A nanobody against a PF08818 domain protein

The target is a PF08818 domain protein from Bacteriovorax sp. BSW11_IV.

Target sequence: MPTTFASEDIETKKIEYLLNSIEKSGATFERNGSTHKASEAKGHLAFKLQKATSMFLFFGPKKEIKASEFIEKIASKSSTTGEPYYIITAEGKKELGPWLTEKLKEYSN

Starting nanobody, numbered sequentially rather than by antibody convention: EVQLVESGGGLVQAGESLRLSCAASGSIDGISAMGWYRQPPGKQREGVAAISSDGSTKYAESVKGRFAISKANAKNTVYLQMNSLRPEDTAVYYCKVLKLIRSYWGQGTQVTVSS

Predicted starting complex, target first:
Amino acid sequence: MPTTFASEDIETKKIEYLLNSIEKSGATFERNGSTHKASEAKGHLAFKLQKATSMFLFFGPKKEIKASEFIEKIASKSSTTGEPYYIITAEGKKELGPWLTEKLKEYSN
Amino acid sequence: EVQLVESGGGLVQAGESLRLSCAASGSIDGISAMGWYRQPPGKQREGVAAISSDGSTKYAESVKGRFAISKANAKNTVYLQMNSLRPEDTAVYYCKVLKLIRSYWGQGTQVTVSS
Repeated sequence: MPTTFASEDIETKKIEYLLNSIEKSGATFERNGSTHKASEAKGHLAFKLQKATSMFLFFGPKKEIKASEFIEKIASKSSTTGEPYYIITAEGKKELGPWLTEKLKEYSN
Repeated sequence: EVQLVESGGGLVQAGESLRLSCAASGSIDGISAMGWYRQPPGKQREGVAAISSDGSTKYAESVKGRFAISKANAKNTVYLQMNSLRPEDTAVYYCKVLKLIRSYWGQGTQVTVSS
């Protein structure tokens, strides 16, 4: 018998969709000049999001993180160098932020 | 899936102590914070105490100095030591776990403090 209830807010679902889109892409990702597998890129962005948000989401007032804020503030650029993150596909190298913005448009509830 | 098992609630007299436990199991990798909310009768659920993965703690002003949160990392268990209990601490206490940005809630345990 389940004793646990998980949140179902729409912005959380969108962010999870974006992280899963990274993993499902199977693409190579570039961060600060180094390349990474899709699973590694997902993990890094999840960790970065977690570190930025955990205490205020837990203890603070009812604040959600919007998917657009995730893209802009977490998933677009390195906090250390300011360099954009990139996704590398058969079609070439593209900034990760714009790629995720296009994926967000594909989200269906 | 994260599963939470709460224990330790009950009926006590004002001034007494209780210790709540919440054990997390299942898909527990990536838990960033654990802690407690409470819902007093007829009122909104409010945060009580939280501990983050780096060990940082935060408390509601109404419980500072009386309640202490702690964590047994090897057991993925969070504890709330509640000292000097008052009738206004009467509430259903809910364990909350944050995994990434998703919240998981326990079913709650009743704490009743009689005068």

All structures and effects on binding described here are computed predictions, not measurements.

The mutant carrying p.Tyr59Phe, p.Arg102Leu and p.Ser103Thr is predicted to bind less tightly than the starting nanobody, which remains the working design. In the binder's CDR3 loop, Arg102 forms a salt bridge with target Glu16 and, like Ser103, hydrogen-bonds to the backbone of target Ser7. CDR2 Tyr59 only grazes target Phe59. Leucine cannot form a salt bridge, but the mutant's placement is too uncertain to identify a cause.

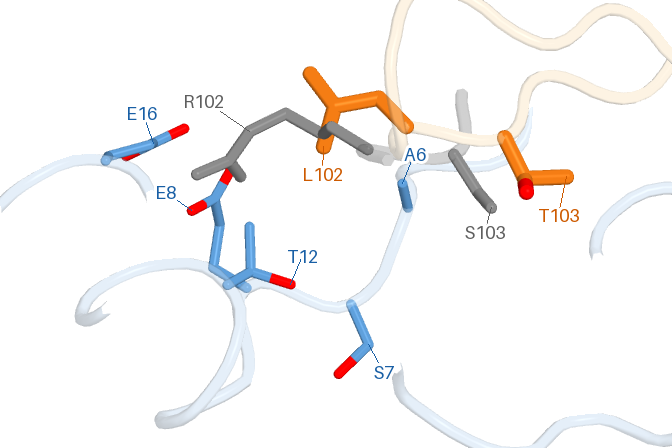
Binder p.Arg102Leu and p.Ser103Thr near target Ser7, Thr12 and Glu16, with old side chains gray, new ones orange and target residues blue. These views use one predicted model apiece and draw its polar contacts as dashes; the discussion ignores those that don't recur across predictions.

Together, p.Ala33Met and p.Ile101Val improve predicted binding, and both are kept. In CDR1, Ala33 meets only target Phe58, whereas the longer methionine also reaches Ser54 and Met55. In CDR3, valine retains target Thr12, Leu49 and Leu57 but gives up Ile15. Methionine's wider packing may explain the gain, although neither change is isolated here.

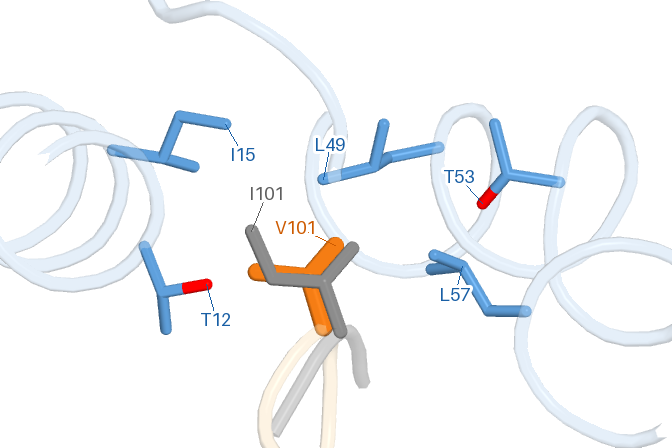
Binder p.Ile101Val among target Thr12, Ile15, Leu49 and Leu57.

In the modelled complex, the mutant with p.Met34Trp, p.Lys96Phe and p.Arg102Trp binds far less favorably than the working design and is dropped. CDR1 Met34 is marginal to the interface, but CDR3 Lys96 hydrogen-bonds to the backbone of target Leu57 and Phe58. Aromatic replacements for Lys96 and Arg102 probably sacrifice polar anchors, though no reliable arrangement emerges to confirm this.

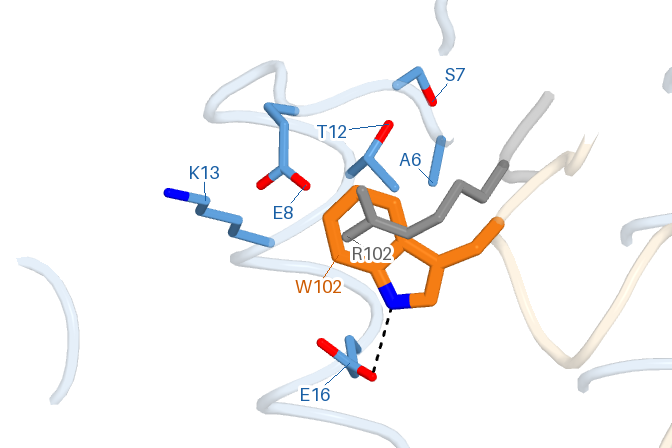
Binder p.Arg102Trp near target Ser7, Thr12 and Glu16.

As a mutant of the working design, p.Lys58Tyr is a stronger predicted binder and is carried forward. This CDR2 position rests against target Met55 and Phe59 both before and after. An aromatic ring plausibly suits those nonpolar partners better than a flexible, charged lysine.

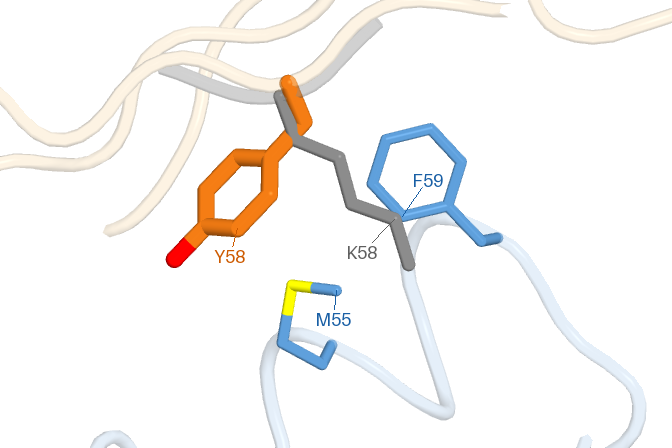
Binder p.Lys58Tyr beside target Met55 and Phe59.

As a result of p.Ser56Gly and p.Lys99Arg, predicted affinity decreases, so the working design stands. CDR2 position 56 has no stable target contact with either residue. In CDR3, Arg99 gains a salt bridge with target Glu16, and its neighbors add packing. However, binder Leu4 loses target Thr4 and binder Leu100 loses target Leu19. These losses, or glycine's flexibility, may outweigh the gains.

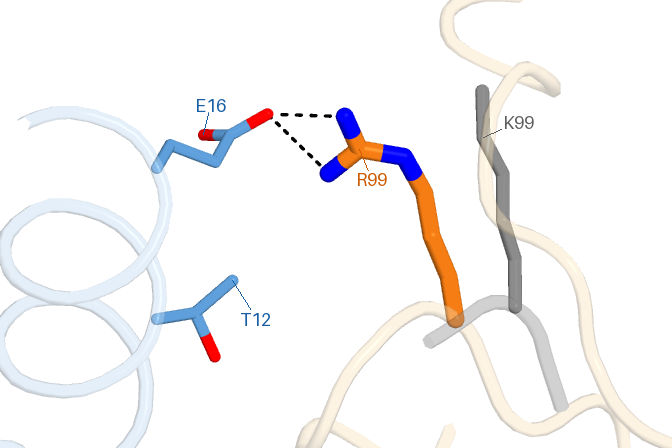
Binder p.Lys99Arg near target Thr12 and Glu16.

The p.Arg102Lys mutant is expected to bind about as tightly as the working design and is not adopted. Lysine merely brushes target Asp9 and Thr12, without arginine's bonds to Ser7 and Glu16, and binder Leu4 and Ser103 lose backbone hydrogen bonds. The contacts do not explain this tolerance, though the preserved positive charge might.

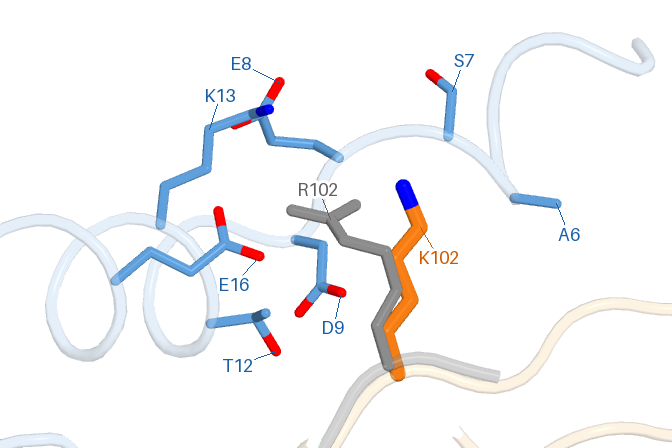
Binder p.Arg102Lys near target Ser7, Asp9, Thr12 and Glu16.

Combining p.Ser32Lys, p.Arg102Lys and p.Tyr104Lys greatly weakens predicted binding, and the set is discarded. In the working design, CDR1 Ser32 lies against target Gln50, and CDR3 Tyr104 covers target Thr4 and Ala6. The mutant cannot be placed with confidence. Since Lys102 alone is tolerated, suspicion falls on the other lysines or their combined charge.

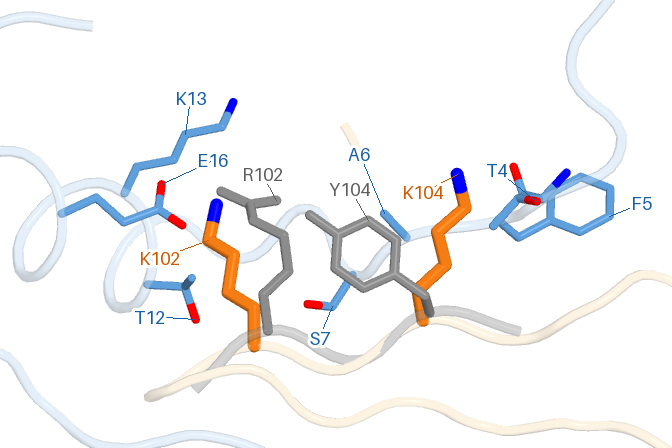
Binder p.Arg102Lys and p.Tyr104Lys, laid onto the working design's pose, near target Thr4, Ala6 and Glu16.

When modelled with the target, the mutant with p.Arg102His and p.Tyr104Phe binds less favorably and is set aside. Histidine, shorter than arginine and mostly neutral, loses the salt bridge and only skims target Phe5, Asp9 and Thr12. Binder Phe104 lacks tyrosine's packing, while Leu4 and Ser103 lose backbone hydrogen bonds, suggesting a looser hold on the target's N-terminal segment.

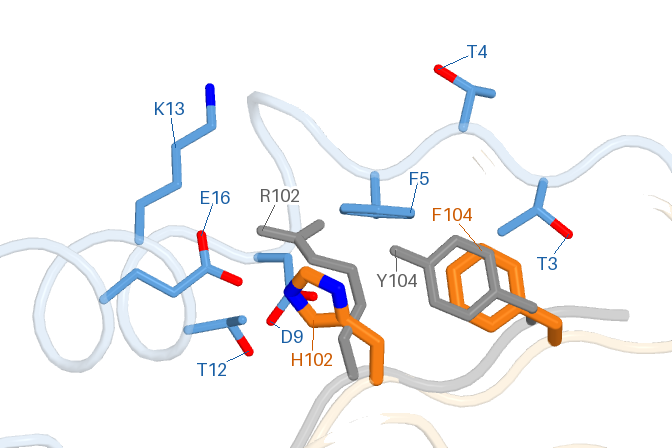
Binder p.Arg102His and p.Tyr104Phe near target Thr4, Phe5, Asp9 and Thr12.

With p.Ala50Pro and p.Val101Ile, the nanobody is a much weaker predicted binder, and neither mutation is kept. CDR2 Pro50 still meets target Phe58 and Phe59, and binder Ile101 trades target Ile65 for Ile15. Elsewhere, binder Lys96 and Ser103 lose hydrogen bonds to target Phe58 and Ser7, respectively. Proline, which constrains the backbone and lacks an amide hydrogen, may distort the binding face.

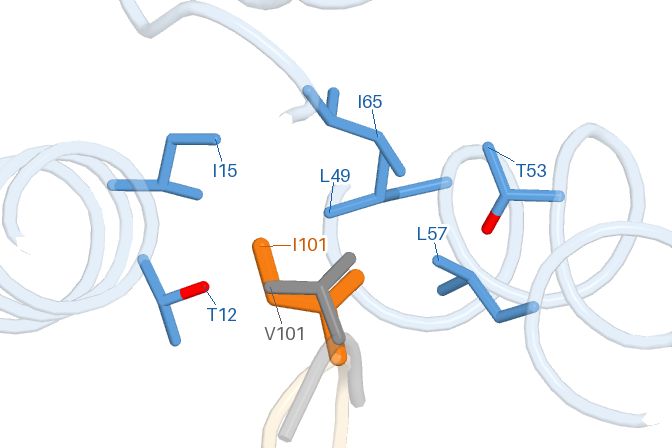
Binder p.Val101Ile among target Ile15, Leu49, Leu57 and Ile65.

Following p.Gly30Pro, p.Ser32Asn and p.Tyr58Lys, computed affinity falls sharply, leaving the working design unchanged. In CDR1, Pro30 loses a faint contact with target Gln50, while Asn32 packs there as serine does. Binder Lys58 still touches target Met55 and Phe59, but it undoes a favorable mutation and probably accounts for part of the fall.

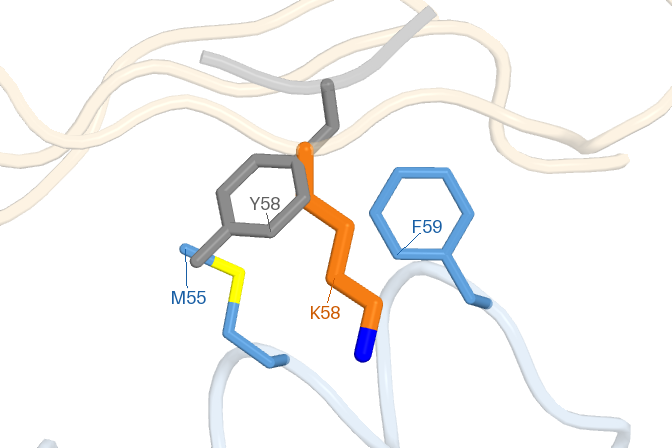
Binder p.Tyr58Lys beside target Met55 and Phe59.

The mutant carrying p.Gly30Tyr and p.Lys96Pro is predicted to bind far less tightly and is rejected. Binder Tyr30 finds new target partners, hydrogen-bonding to Glu23 and resting on Lys42 and Gly43. Binder Pro96, however, forfeits lysine's grip on target Leu57 and Phe58, and binder Met33 and Ala50 lose some packing. The new contacts apparently cannot compensate.

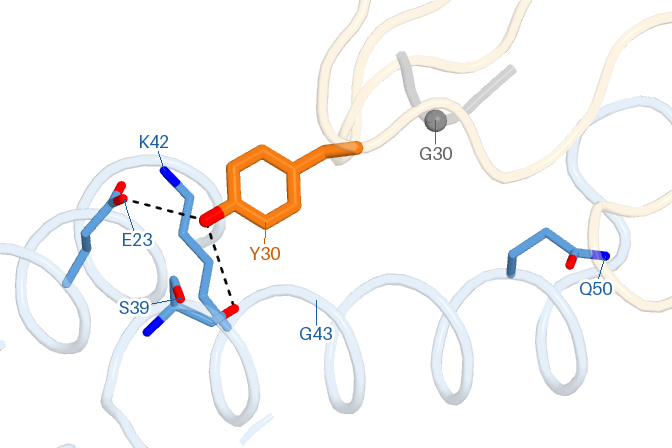
Binder p.Gly30Tyr near target Glu23, Lys42, Gly43 and Gln50.

Jointly, p.Ile28Thr, p.Gly30Leu and p.Ser32Gly improve computed binding, and all three CDR1 mutations enter the working design. Leu30 gains nonpolar contact with target Ala46 and a backbone hydrogen bond to target Gln50. Binder Gly32 largely withdraws from that glutamine, position 28 still lacks a stable partner, and framework Trp105 gains packing against target Phe5. Leucine is a plausible contributor, but its share cannot be separated.

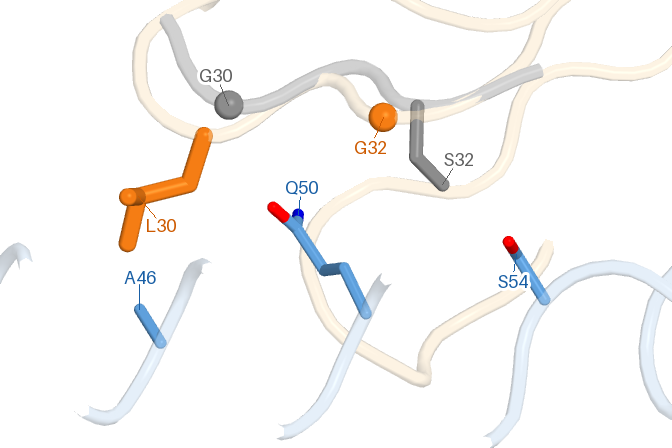
Binder p.Gly30Leu and p.Ser32Gly near target Ala46, Gln50 and Ser54.

In the modelled complex, p.Leu98Ile binds about as favorably as the working design and is not retained. Both isomers fit this CDR3 position against target Ser54, Leu57 and Phe58, suggesting that hydrophobic bulk matters more than branching. Binder Leu30's hydrogen bond and Trp105's packing disappear without evident cost.

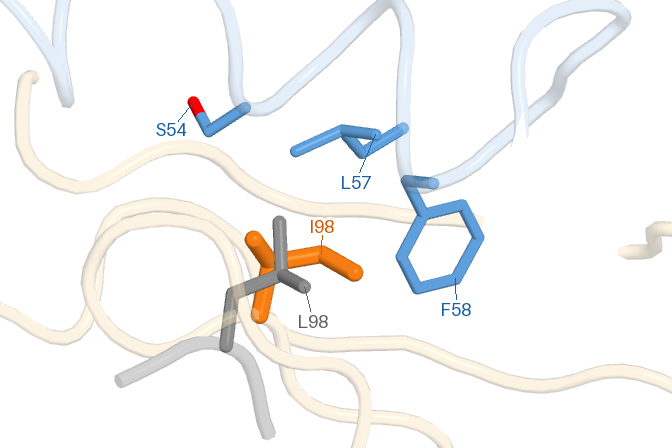
Binder p.Leu98Ile beside target Ser54, Leu57 and Phe58.

With p.Ile31Val and p.Ala50Arg, the nanobody is a far weaker predicted binder, and the pair is dropped. CDR1 Val31 loses only a glancing contact with target Gln50. Binder Arg50 puts a long, charged side chain against target Phe58 and Phe59. Binder Met33 loses target Met55, and binder Arg102 and Ser103 lose hydrogen bonds to target Ser7, consistent with crowding at position 50.

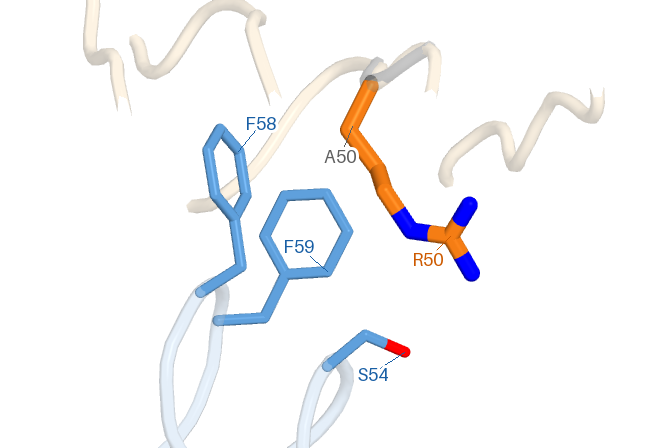
Binder p.Ala50Arg near target Ser54, Phe58 and Phe59, with the old binder laid onto the new pose.

As a result of p.Leu98Ile, p.Lys99Arg and p.Ser103Ala, predicted affinity increases, and this mutant becomes the working design. The binder shifts on the target. Its Ile98 keeps target Leu57 and Phe58, its Arg99 pairs with target Glu16, and its Ala103 releases the backbone bond to target Ser7. Binder Ile31 and Ser53 gain hydrogen bonds to target Gln50, although packing on target Ala46 is lost and binder Glu1 approaches the like-charged target Asp9. Ile98 is neutral alone and Arg99 appears in an earlier, weaker mutant, so the benefit seems to depend on context.

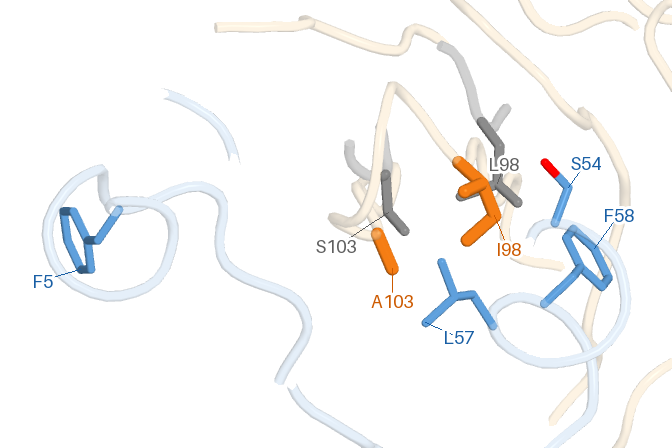
Binder p.Leu98Ile and p.Ser103Ala with target Phe5, Ser54, Leu57 and Phe58.

The p.Val101Ile mutant is expected to bind about as tightly as the working design, so valine stays. Isoleucine adds target Glu11 and Leu57 to valine's partners Thr12, Ile15, Leu49 and Ile65. Binder Ile31 loses its bond to target Gln50 and binder Arg102 its packing against target Asp9, perhaps cancelling the gain.

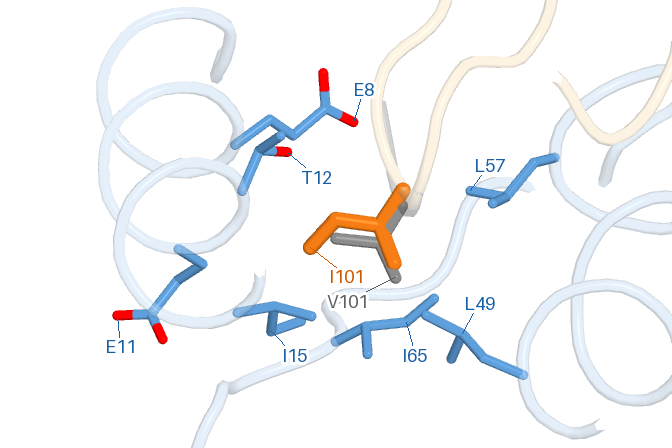
Binder p.Val101Ile among target Glu11, Thr12, Ile15, Leu49, Leu57 and Ile65.

The best design carries p.Ile28Thr, p.Gly30Leu, p.Ser32Gly, p.Ala33Met, p.Lys58Tyr, p.Leu98Ile, p.Lys99Arg, p.Ile101Val and p.Ser103Ala, and is predicted to bind far better than the starting nanobody.

Final sequence: EVQLVESGGGLVQAGESLRLSCAASGSTDLIGMMGWYRQPPGKQREGVAAISSDGSTYYAESVKGRFAISKANAKNTVYLQMNSLRPEDTAVYYCKVIRLVRAYWGQGTQVTVSS

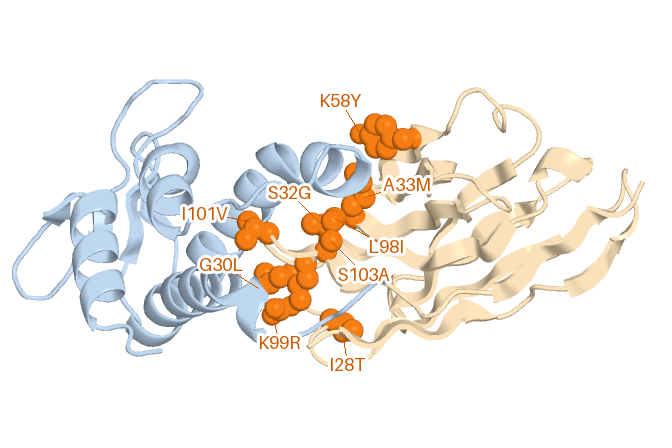
The final complex, with the target pale blue, the binder pale orange and side chains that differ from the start as orange spheres.

The predictions favor a binder that covers target Met55, Leu57, Phe58 and Phe59 with nonpolar surface. Binder Tyr58 has the clearest individual support, alongside a small Ala50, Met33 and either leucine or isoleucine at 98. Binder Lys96 secures the backbone of the same target segment, while valine or isoleucine at 101 suits the surface around target Ile15 and Leu49.

Around this core, the favored design pairs binder Arg99 with target Glu16 and binder Arg102 with target Asp9, and offers hydrogen bonds to target Gln50. Judging from combined mutations, the binder changes to avoid are proline or arginine at 50, replacement of Lys96, loss of positive charge at 102, and lysines at 32 and 104 together.